Biochemist: A histidine sits at the end of a helix in this site, with isoleucines nearby. The target is a phage tail assembly protein from Pseudomonadaceae, possibly just one domain, and the binder is a nanobody, numbered sequentially.

Target: MAEPLSFTLKFPFKNAAGDTISKLPIKRLKRKDISAAQTHTKDEAAMEDILVAKLLGITIEDLVEFDIADSKLATEVLREMANGGDLAAVLGRGAVAGAEAAAV

Starting nanobody: DVQLQESGGGSVQAGGSLTLSCTASGLTKNIAAMGWYRQAPGKERELIATIFSTGKTEYKDSVQGRFIITRDNTGDNTKSTVTLQMNRLKPEDTAVYYCNTFDLEDMEDTWGQGTRVTVSS

This is the structural model for those sequences.
Amino acid sequence: MAEPLSFTLKFPFKNAAGDTISKLPIKRLKRKDISAAQTHTKDEAAMEDILVAKLLGITIEDLVEFDIADSKLATEVLREMANGGDLAAVLGRGAVAGAEAAAV
Amino acid sequence: DVQLQESGGGSVQAGGSLTLSCTASGLTKNIAAMGWYRQAPGKERELIATIFSTGKTEYKDSVQGRFIITRDNTGDNTKSTVTLQMNRLKPEDTAVYYCNTFDLEDMEDTWGQGTRVTVSS
Repeated sequence: MAEPLSFTLKFPFKNAAGDTISKLPIKRLKRKDISAAQTHTKDEAAMEDILVAKLLGITIEDLVEFDIADSKLATEVLREMANGGDLAAVLGRGAVAGAEAAAV
Repeated sequence: DVQLQESGGGSVQAGGSLTLSCTASGLTKNIAAMGWYRQAPGKERELIATIFSTGKTEYKDSVQGRFIITRDNTGDNTKSTVTLQMNRLKPEDTAVYYCNTFDLEDMEDTWGQGTRVTVSS
């Protein structure tokens, strides 16, 4: 079976409920998800938050606590998913950057 | 299951005010937003005010500055009361008003039964 893709935060954190947000399974979005988000907001940033929270299976309250590096990567995942692109490649770019830093 | 009960509808003269209330139960952490829609006779239901789980609010232009959505921030996480304060009402605000929740788990809405607001000249 295909291995599920996961989003791993560079900067994990504990949310207000005491849960550690660190590694999140990725869910693909469907047209109905886009339509639902568009019905609820005209603000592009709010719509992006809804869709990113959905694809990561988290609340918006947790998403707004992401480090800006993790937030940027999450947005890139959404864009790549919309283009039908290689999500593993996008996620690997983040991991490779971290590994290079460890070579000192 | 989410259950919603609206109250506060009625008749008012133009320029008046009304407060709508929605008591909600069965809420989960996946509820991303609660809000108010309205449907005037012969028109489609329209979103007029939203309050997100973060506390951020958003309004349709036609009600911006006149309507205020609030949500209680206390008590049981499965229950909430959402309020719509409607000021400087116009005859064009005449509609059935529906309370709504939006759930991220299935990206679906739940609707109340509606409460009727009539604004006369």

How do they meet?

Structural biologist: Every structure and binding effect here is computed, not measured. That histidine, target H40, touches binder L47 and F102 and hydrogen-bonds to binder D109. CDR2 reaches the target's T41 to D43 loop, while CDR3 lies along its helices.

Biochemist: With that design as the reference, what does the binder candidate F52Y+S53L+F102W+D109G do?

Structural biologist: It ranks far lower, with no reliable pose. F102 rests against target A36, H40 and I50, where tryptophan may be too big, and glycine cannot keep D109's side-chain bond. No single mutation can be blamed.

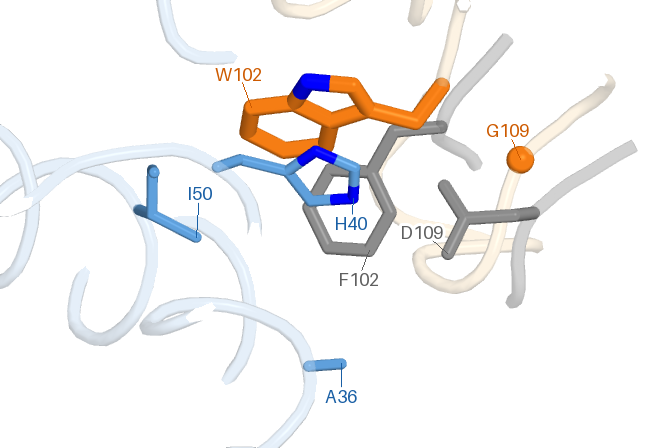
F102W and D109G beside target A36, H40 and I50, with old side chains gray, new ones orange and target residues blue. Here and below, any dashes link polar atoms that lie close in one sampled model; the text goes by what most predictions agree on, which may be fewer bonds.

Biochemist: And K56H+L104V?

Structural biologist: This pair ranks higher and becomes the reference. In CDR2, H56 trades a salt bridge with target D43 for simple packing. In CDR3, V104 replaces a backbone hydrogen bond to target K54 with packing against I50, A53 and K54. Valine may suit that largely nonpolar patch, though the mutations aren't separated.

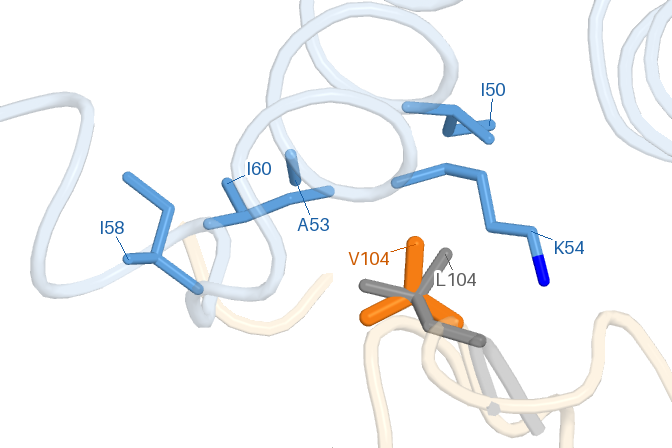
L104V near target I50, A53, K54, I58 and I60.

Biochemist: What about A33L+S53V+N100L?

Structural biologist: It is predicted to boost binding, so it is the new reference. Leucine in CDR1 reaches target H40, which alanine did not steadily do. V53 leans on target I60 and E61, which serine only grazed, while L100 stays marginal. Added nonpolar contact plausibly helps.

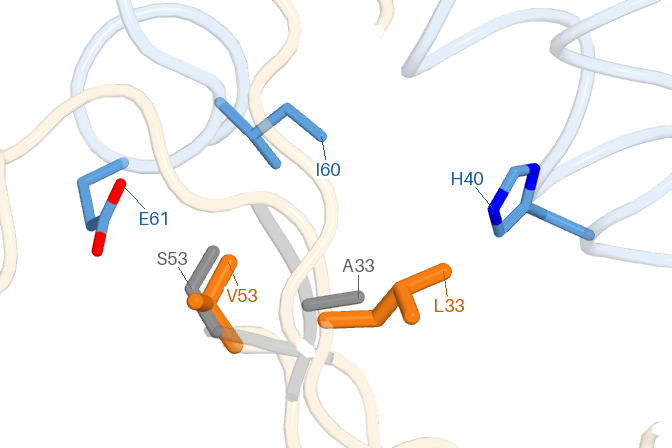
S53V and A33L with target H40, I60 and E61.

Biochemist: How does N30R+E108T fare?

Structural biologist: It ranks lower. Binder N30 only skims target I58 and T59, whereas arginine forms a salt bridge with target E61. Position 108 makes no lasting contact either way. The contacts don't explain the drop.

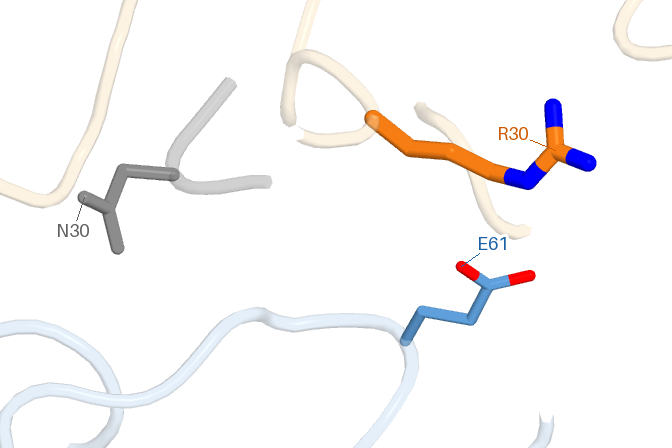
N30R and target E61, with the old binder laid onto the new pose.

Biochemist: F52Q+E58Y+M107W+D109L?

Structural biologist: The set is predicted to be very harmful, and its placement is uncertain. Binder F52 had touched target T41 and A46, E58 had hydrogen-bonded to T41 and the K42 backbone, and M107 had lain across D33, A36, I50 and K54. With D109's bond also removed, the causes are tangled.

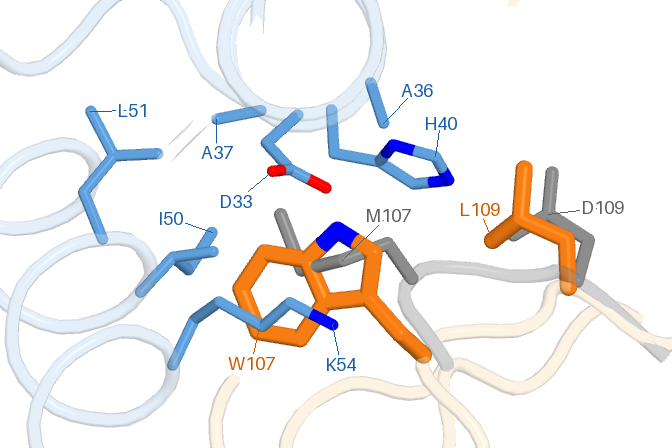
M107W and D109L laid onto the earlier pose, near target D33, A36, H40, I50 and K54.

Biochemist: What happens with A32F+L33H+T54L?

Structural biologist: It ranks far lower, without a dependable pose. Binder A32 and T54 both just brush target I60, so larger residues might crowd it. Histidine also replaces the leucine lying against target H40.

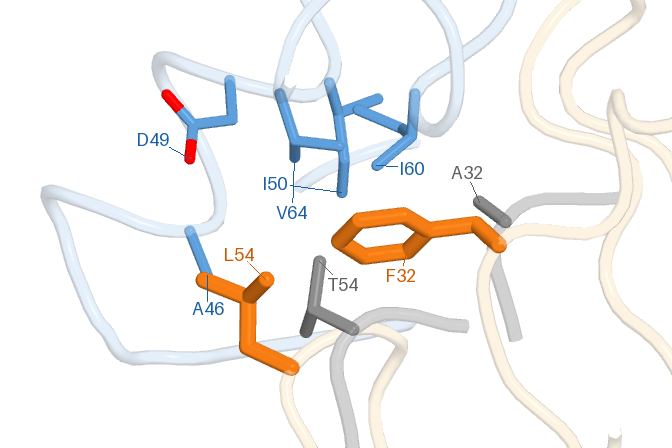
T54L and A32F near target D49, I50, I60 and V64.

Biochemist: And T54F+Y59L+F102S?

Structural biologist: Predicted binding falls sharply, and the model cannot place the binder securely. Serine removes the ring facing target A36, H40 and I50, while phenylalanine adds bulk near target I60. Binder Y59 had no steady contact to lose.

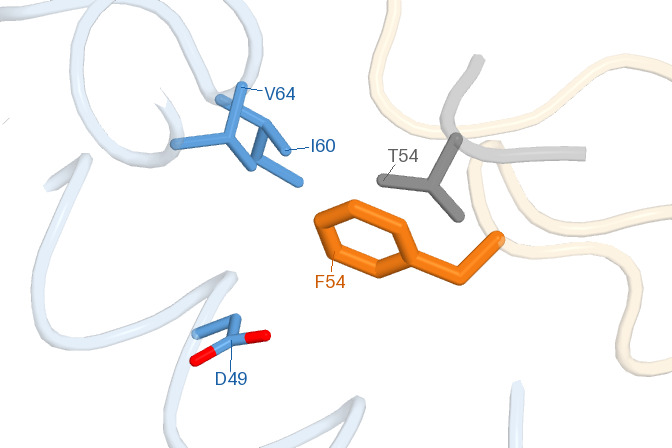
T54F beside target D49, I60 and V64.

Biochemist: What about N30Y+F102Q?

Structural biologist: This ranks far lower too, with no trustworthy pose. Binder N30 is peripheral, so I suspect the polar glutamine, a poor substitute for phenylalanine against target A36 and I50.

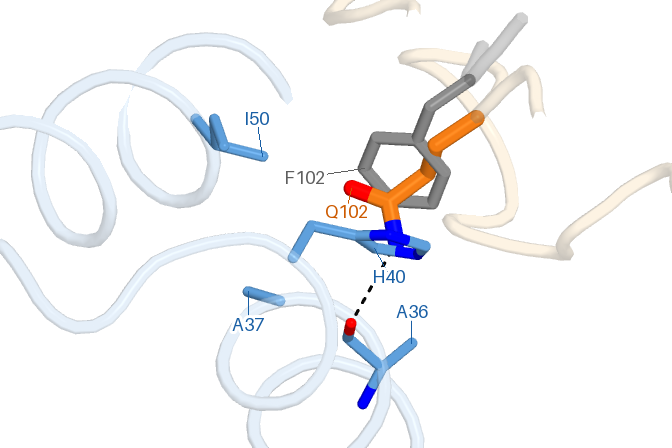
F102Q among target A36, A37, H40 and I50.

Biochemist: N30R+H56K+T57I?

Structural biologist: Together they are predicted to diminish binding. R30 hydrogen-bonds to the backbone of target G57, K56 regains its salt bridge to target D43, and binder I57 makes no steady contact. Binder E58 loses its bond to the target K42 backbone, which may offset those gains.

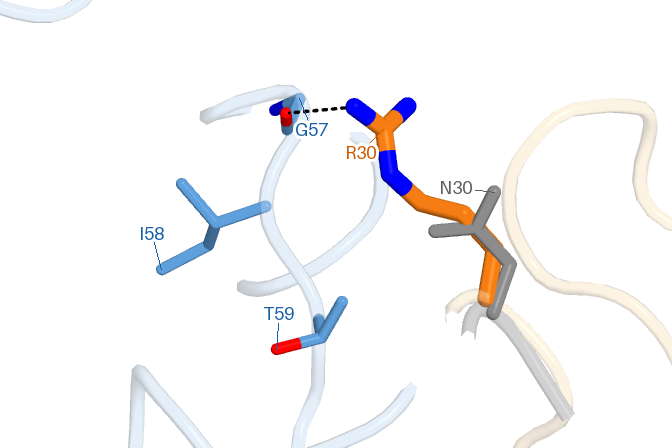
N30R near target G57, I58 and T59.

Biochemist: How about F52T+E58Y+F102Q+D109K?

Structural biologist: It ranks far lower, and no convincing complex emerges. The binder gives up the rings of F52 and F102, along with the carboxylates that bond to target T41, K42 and H40.

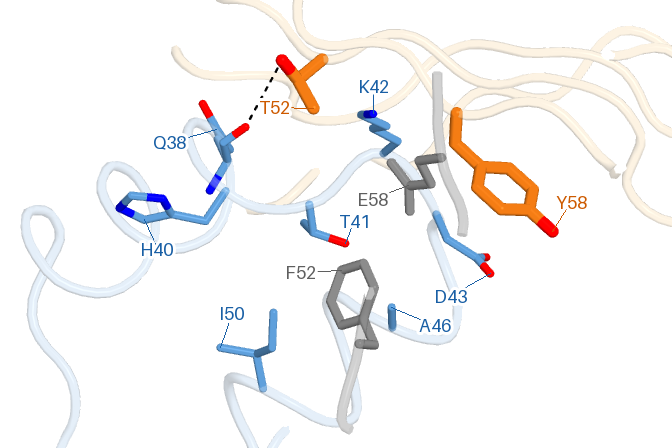
E58Y and F52T around target H40, T41, K42, D43 and A46.

Biochemist: And K29M+E58D+F102Y+E105Q?

Structural biologist: These are predicted to be very harmful, leaving the pose unresolved. Aspartate may be too short for E58's bonds, and tyrosine's hydroxyl may not fit near target I50. Binder K29 was marginal, and E105 bonded to target K54 through backbone, which glutamine could also do.

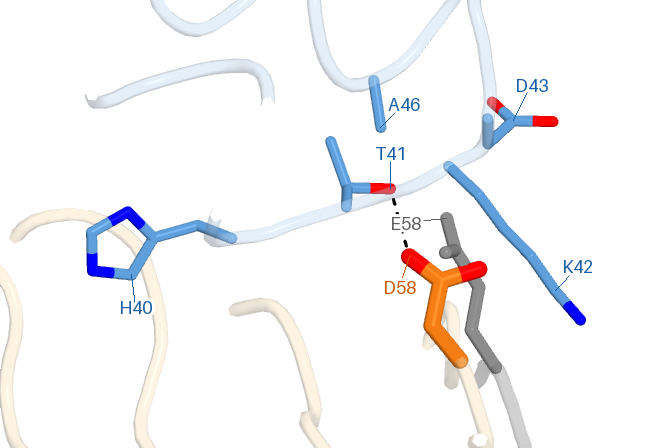
E58D beside target H40, T41, K42, D43 and A46.

Biochemist: What does T28I+N30R+E105I+E108T give?

Structural biologist: It ranks higher and takes over as the reference. I105 keeps the backbone bond to target K54 and adds packing against target G57 and I58. Binder R30 only grazes target T59, and I28 and T108 have no steady partners. Since N30R+E108T alone ranks lower, the gain points to T28I+E105I, most plausibly the new contact at 105.

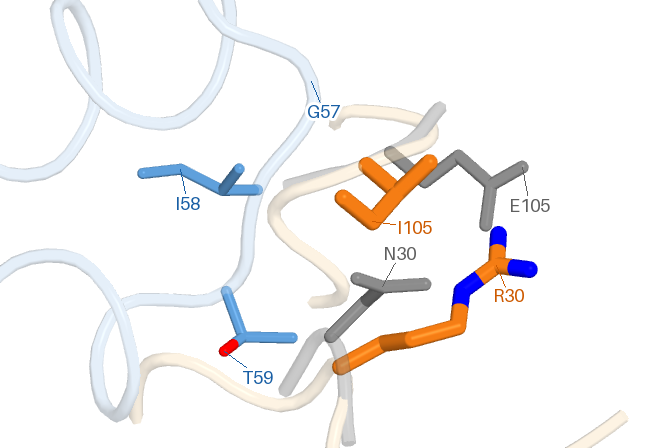
E105I and N30R with target G57, I58 and T59.

Biochemist: L33S+F52W+F102N+V104T?

Structural biologist: That candidate ranks far lower and has no settled pose. Polar groups replace nonpolar ones facing target H40, I50, A53 and I60, probably weakening the packing, and position 52 grows bulkier.

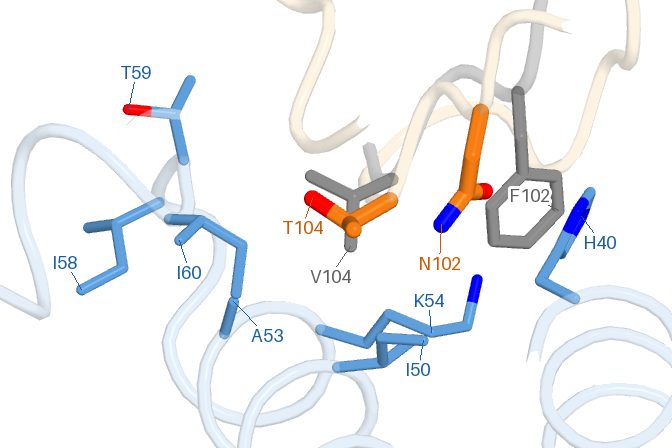
V104T and F102N near target H40, I50, A53, K54 and I60.

Biochemist: What about T50S+E58L+L100M?

Structural biologist: It is predicted to be harmful. Binder L58 still touches target T41, but cannot make glutamate's hydrogen bonds, a likely cost. Binder M100 and Y37 now engage target H40 as L47 lets go, and S50 remains marginal.

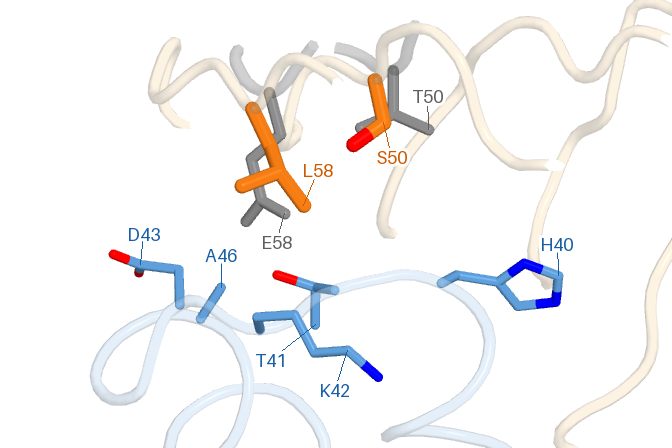
E58L and T50S beside target H40, T41, K42, D43 and A46.

Biochemist: And A32P+E58H+F102W?

Structural biologist: Modelled binding drops steeply, with no reliable arrangement. Proline may distort CDR1 near target I60, histidine may miss E58's bonds, and tryptophan may crowd target H40.

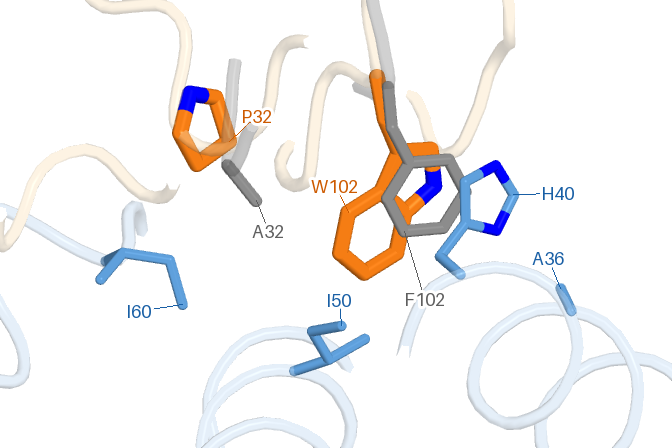
F102W and A32P laid onto the earlier pose, with target A36, H40, I50 and I60.

Biochemist: How does A32V+D109I do?

Structural biologist: It ranks far lower, and the docking is uncertain. Isoleucine cannot make aspartate's hydrogen bond to target H40, and valine adds bulk near target I60. Either could be responsible.

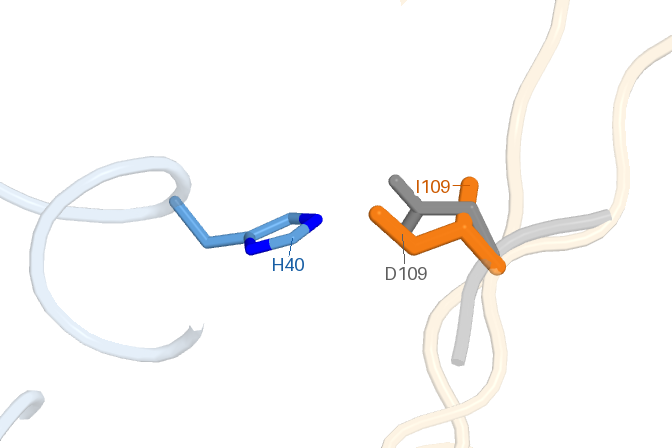
D109I laid onto the earlier pose beside target H40.

Biochemist: E58S+I105Q?

Structural biologist: The pair is predicted to diminish binding greatly. Q105 keeps the K54 bond and adds hydrogen bonds to the backbone of target A53 and I58, but no longer packs against I58. Binder S58 loses hold of target T41 and K42, and binder F52 shifts from T41 toward target I50 and I60. The new bonds apparently cannot compensate.

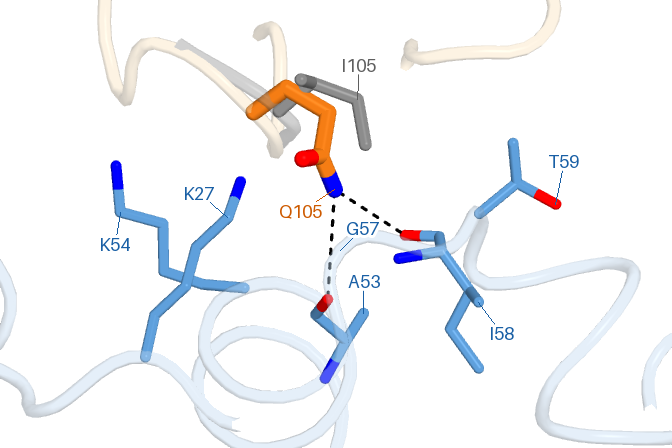
I105Q near target A53, K54, G57, I58 and T59.

Biochemist: What about A32L+T54L+D109I?

Structural biologist: It ranks far lower, without a credible pose. Both leucines enlarge side chains that only skimmed target I60, and the bond from binder D109 to target H40 is again removed.

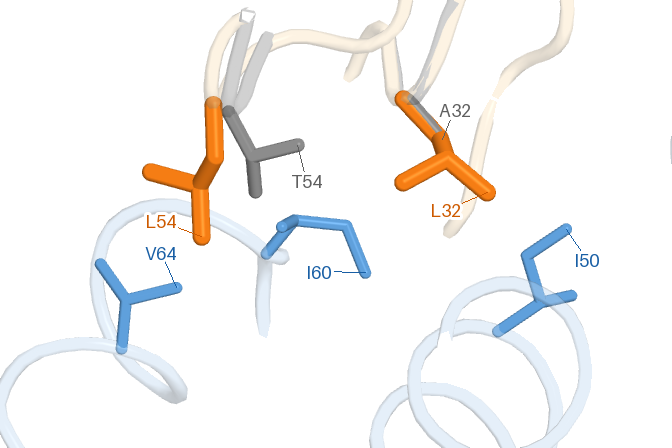
T54L and A32L laid onto the earlier pose, near target I50, I60 and V64.

Biochemist: And R30K+F52I+L100M+F102W?

Structural biologist: It is predicted to be very harmful, with the binder's position in doubt. R30 and L100 were marginal, so suspicion falls on replacing the phenylalanines facing target T41, A46, H40 and I50.

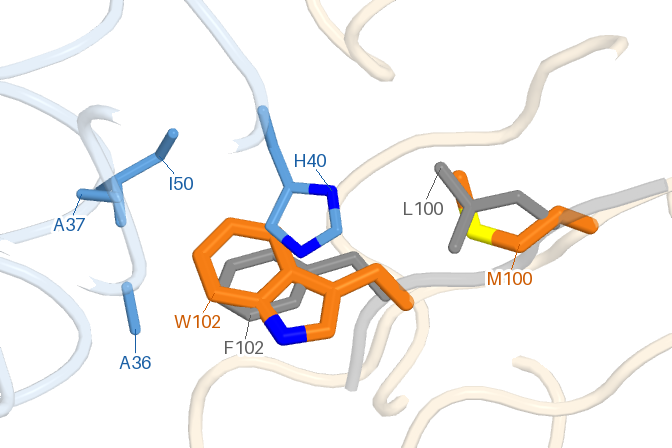
F102W and L100M with target A36, A37, H40 and I50.

Biochemist: Which design comes out best overall?

Structural biologist: The one combining K56H+L104V, A33L+S53V+N100L and T28I+N30R+E105I+E108T. It ranks far higher than the start, and its interface is confidently predicted.

Final nanobody: DVQLQESGGGSVQAGGSLTLSCTASGLIKRIALMGWYRQAPGKERELIATIFVTGHTEYKDSVQGRFIITRDNTGDNTKSTVTLQMNRLKPEDTAVYYCLTFDVIDMTDTWGQGTRVTVSS

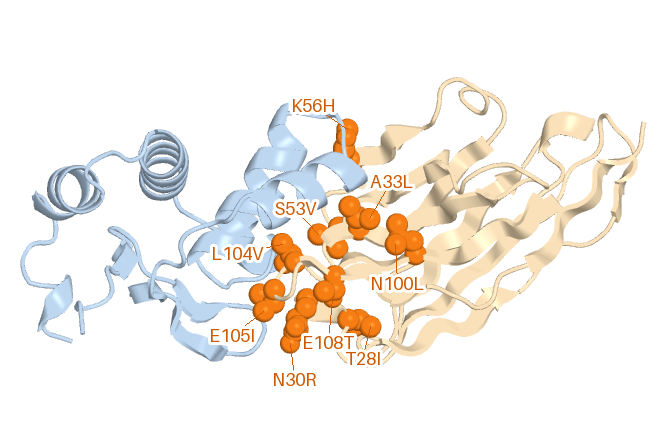
The final complex, with the target pale blue, the binder pale orange and side chains that differ from the start as orange spheres.

Biochemist: So what does this target want?

Structural biologist: The predictions favor surrounding target H40 with binder L33, L47 and F102, plus a hydrogen bond from D109. At the target's T41 to D43 loop, they favor binder E58 for hydrogen bonds, with F52 and H56 packing alongside. The patch around target I50, I58 and I60 suits modest nonpolar side chains: binder V53, V104, I105 and M107.

They argue against enlarging binder A32 or T54, or replacing F52, E58, F102 or D109. Every candidate doing so ranks lower, although always with other mutations present. An added salt bridge at the rim is no guarantee of better predicted binding.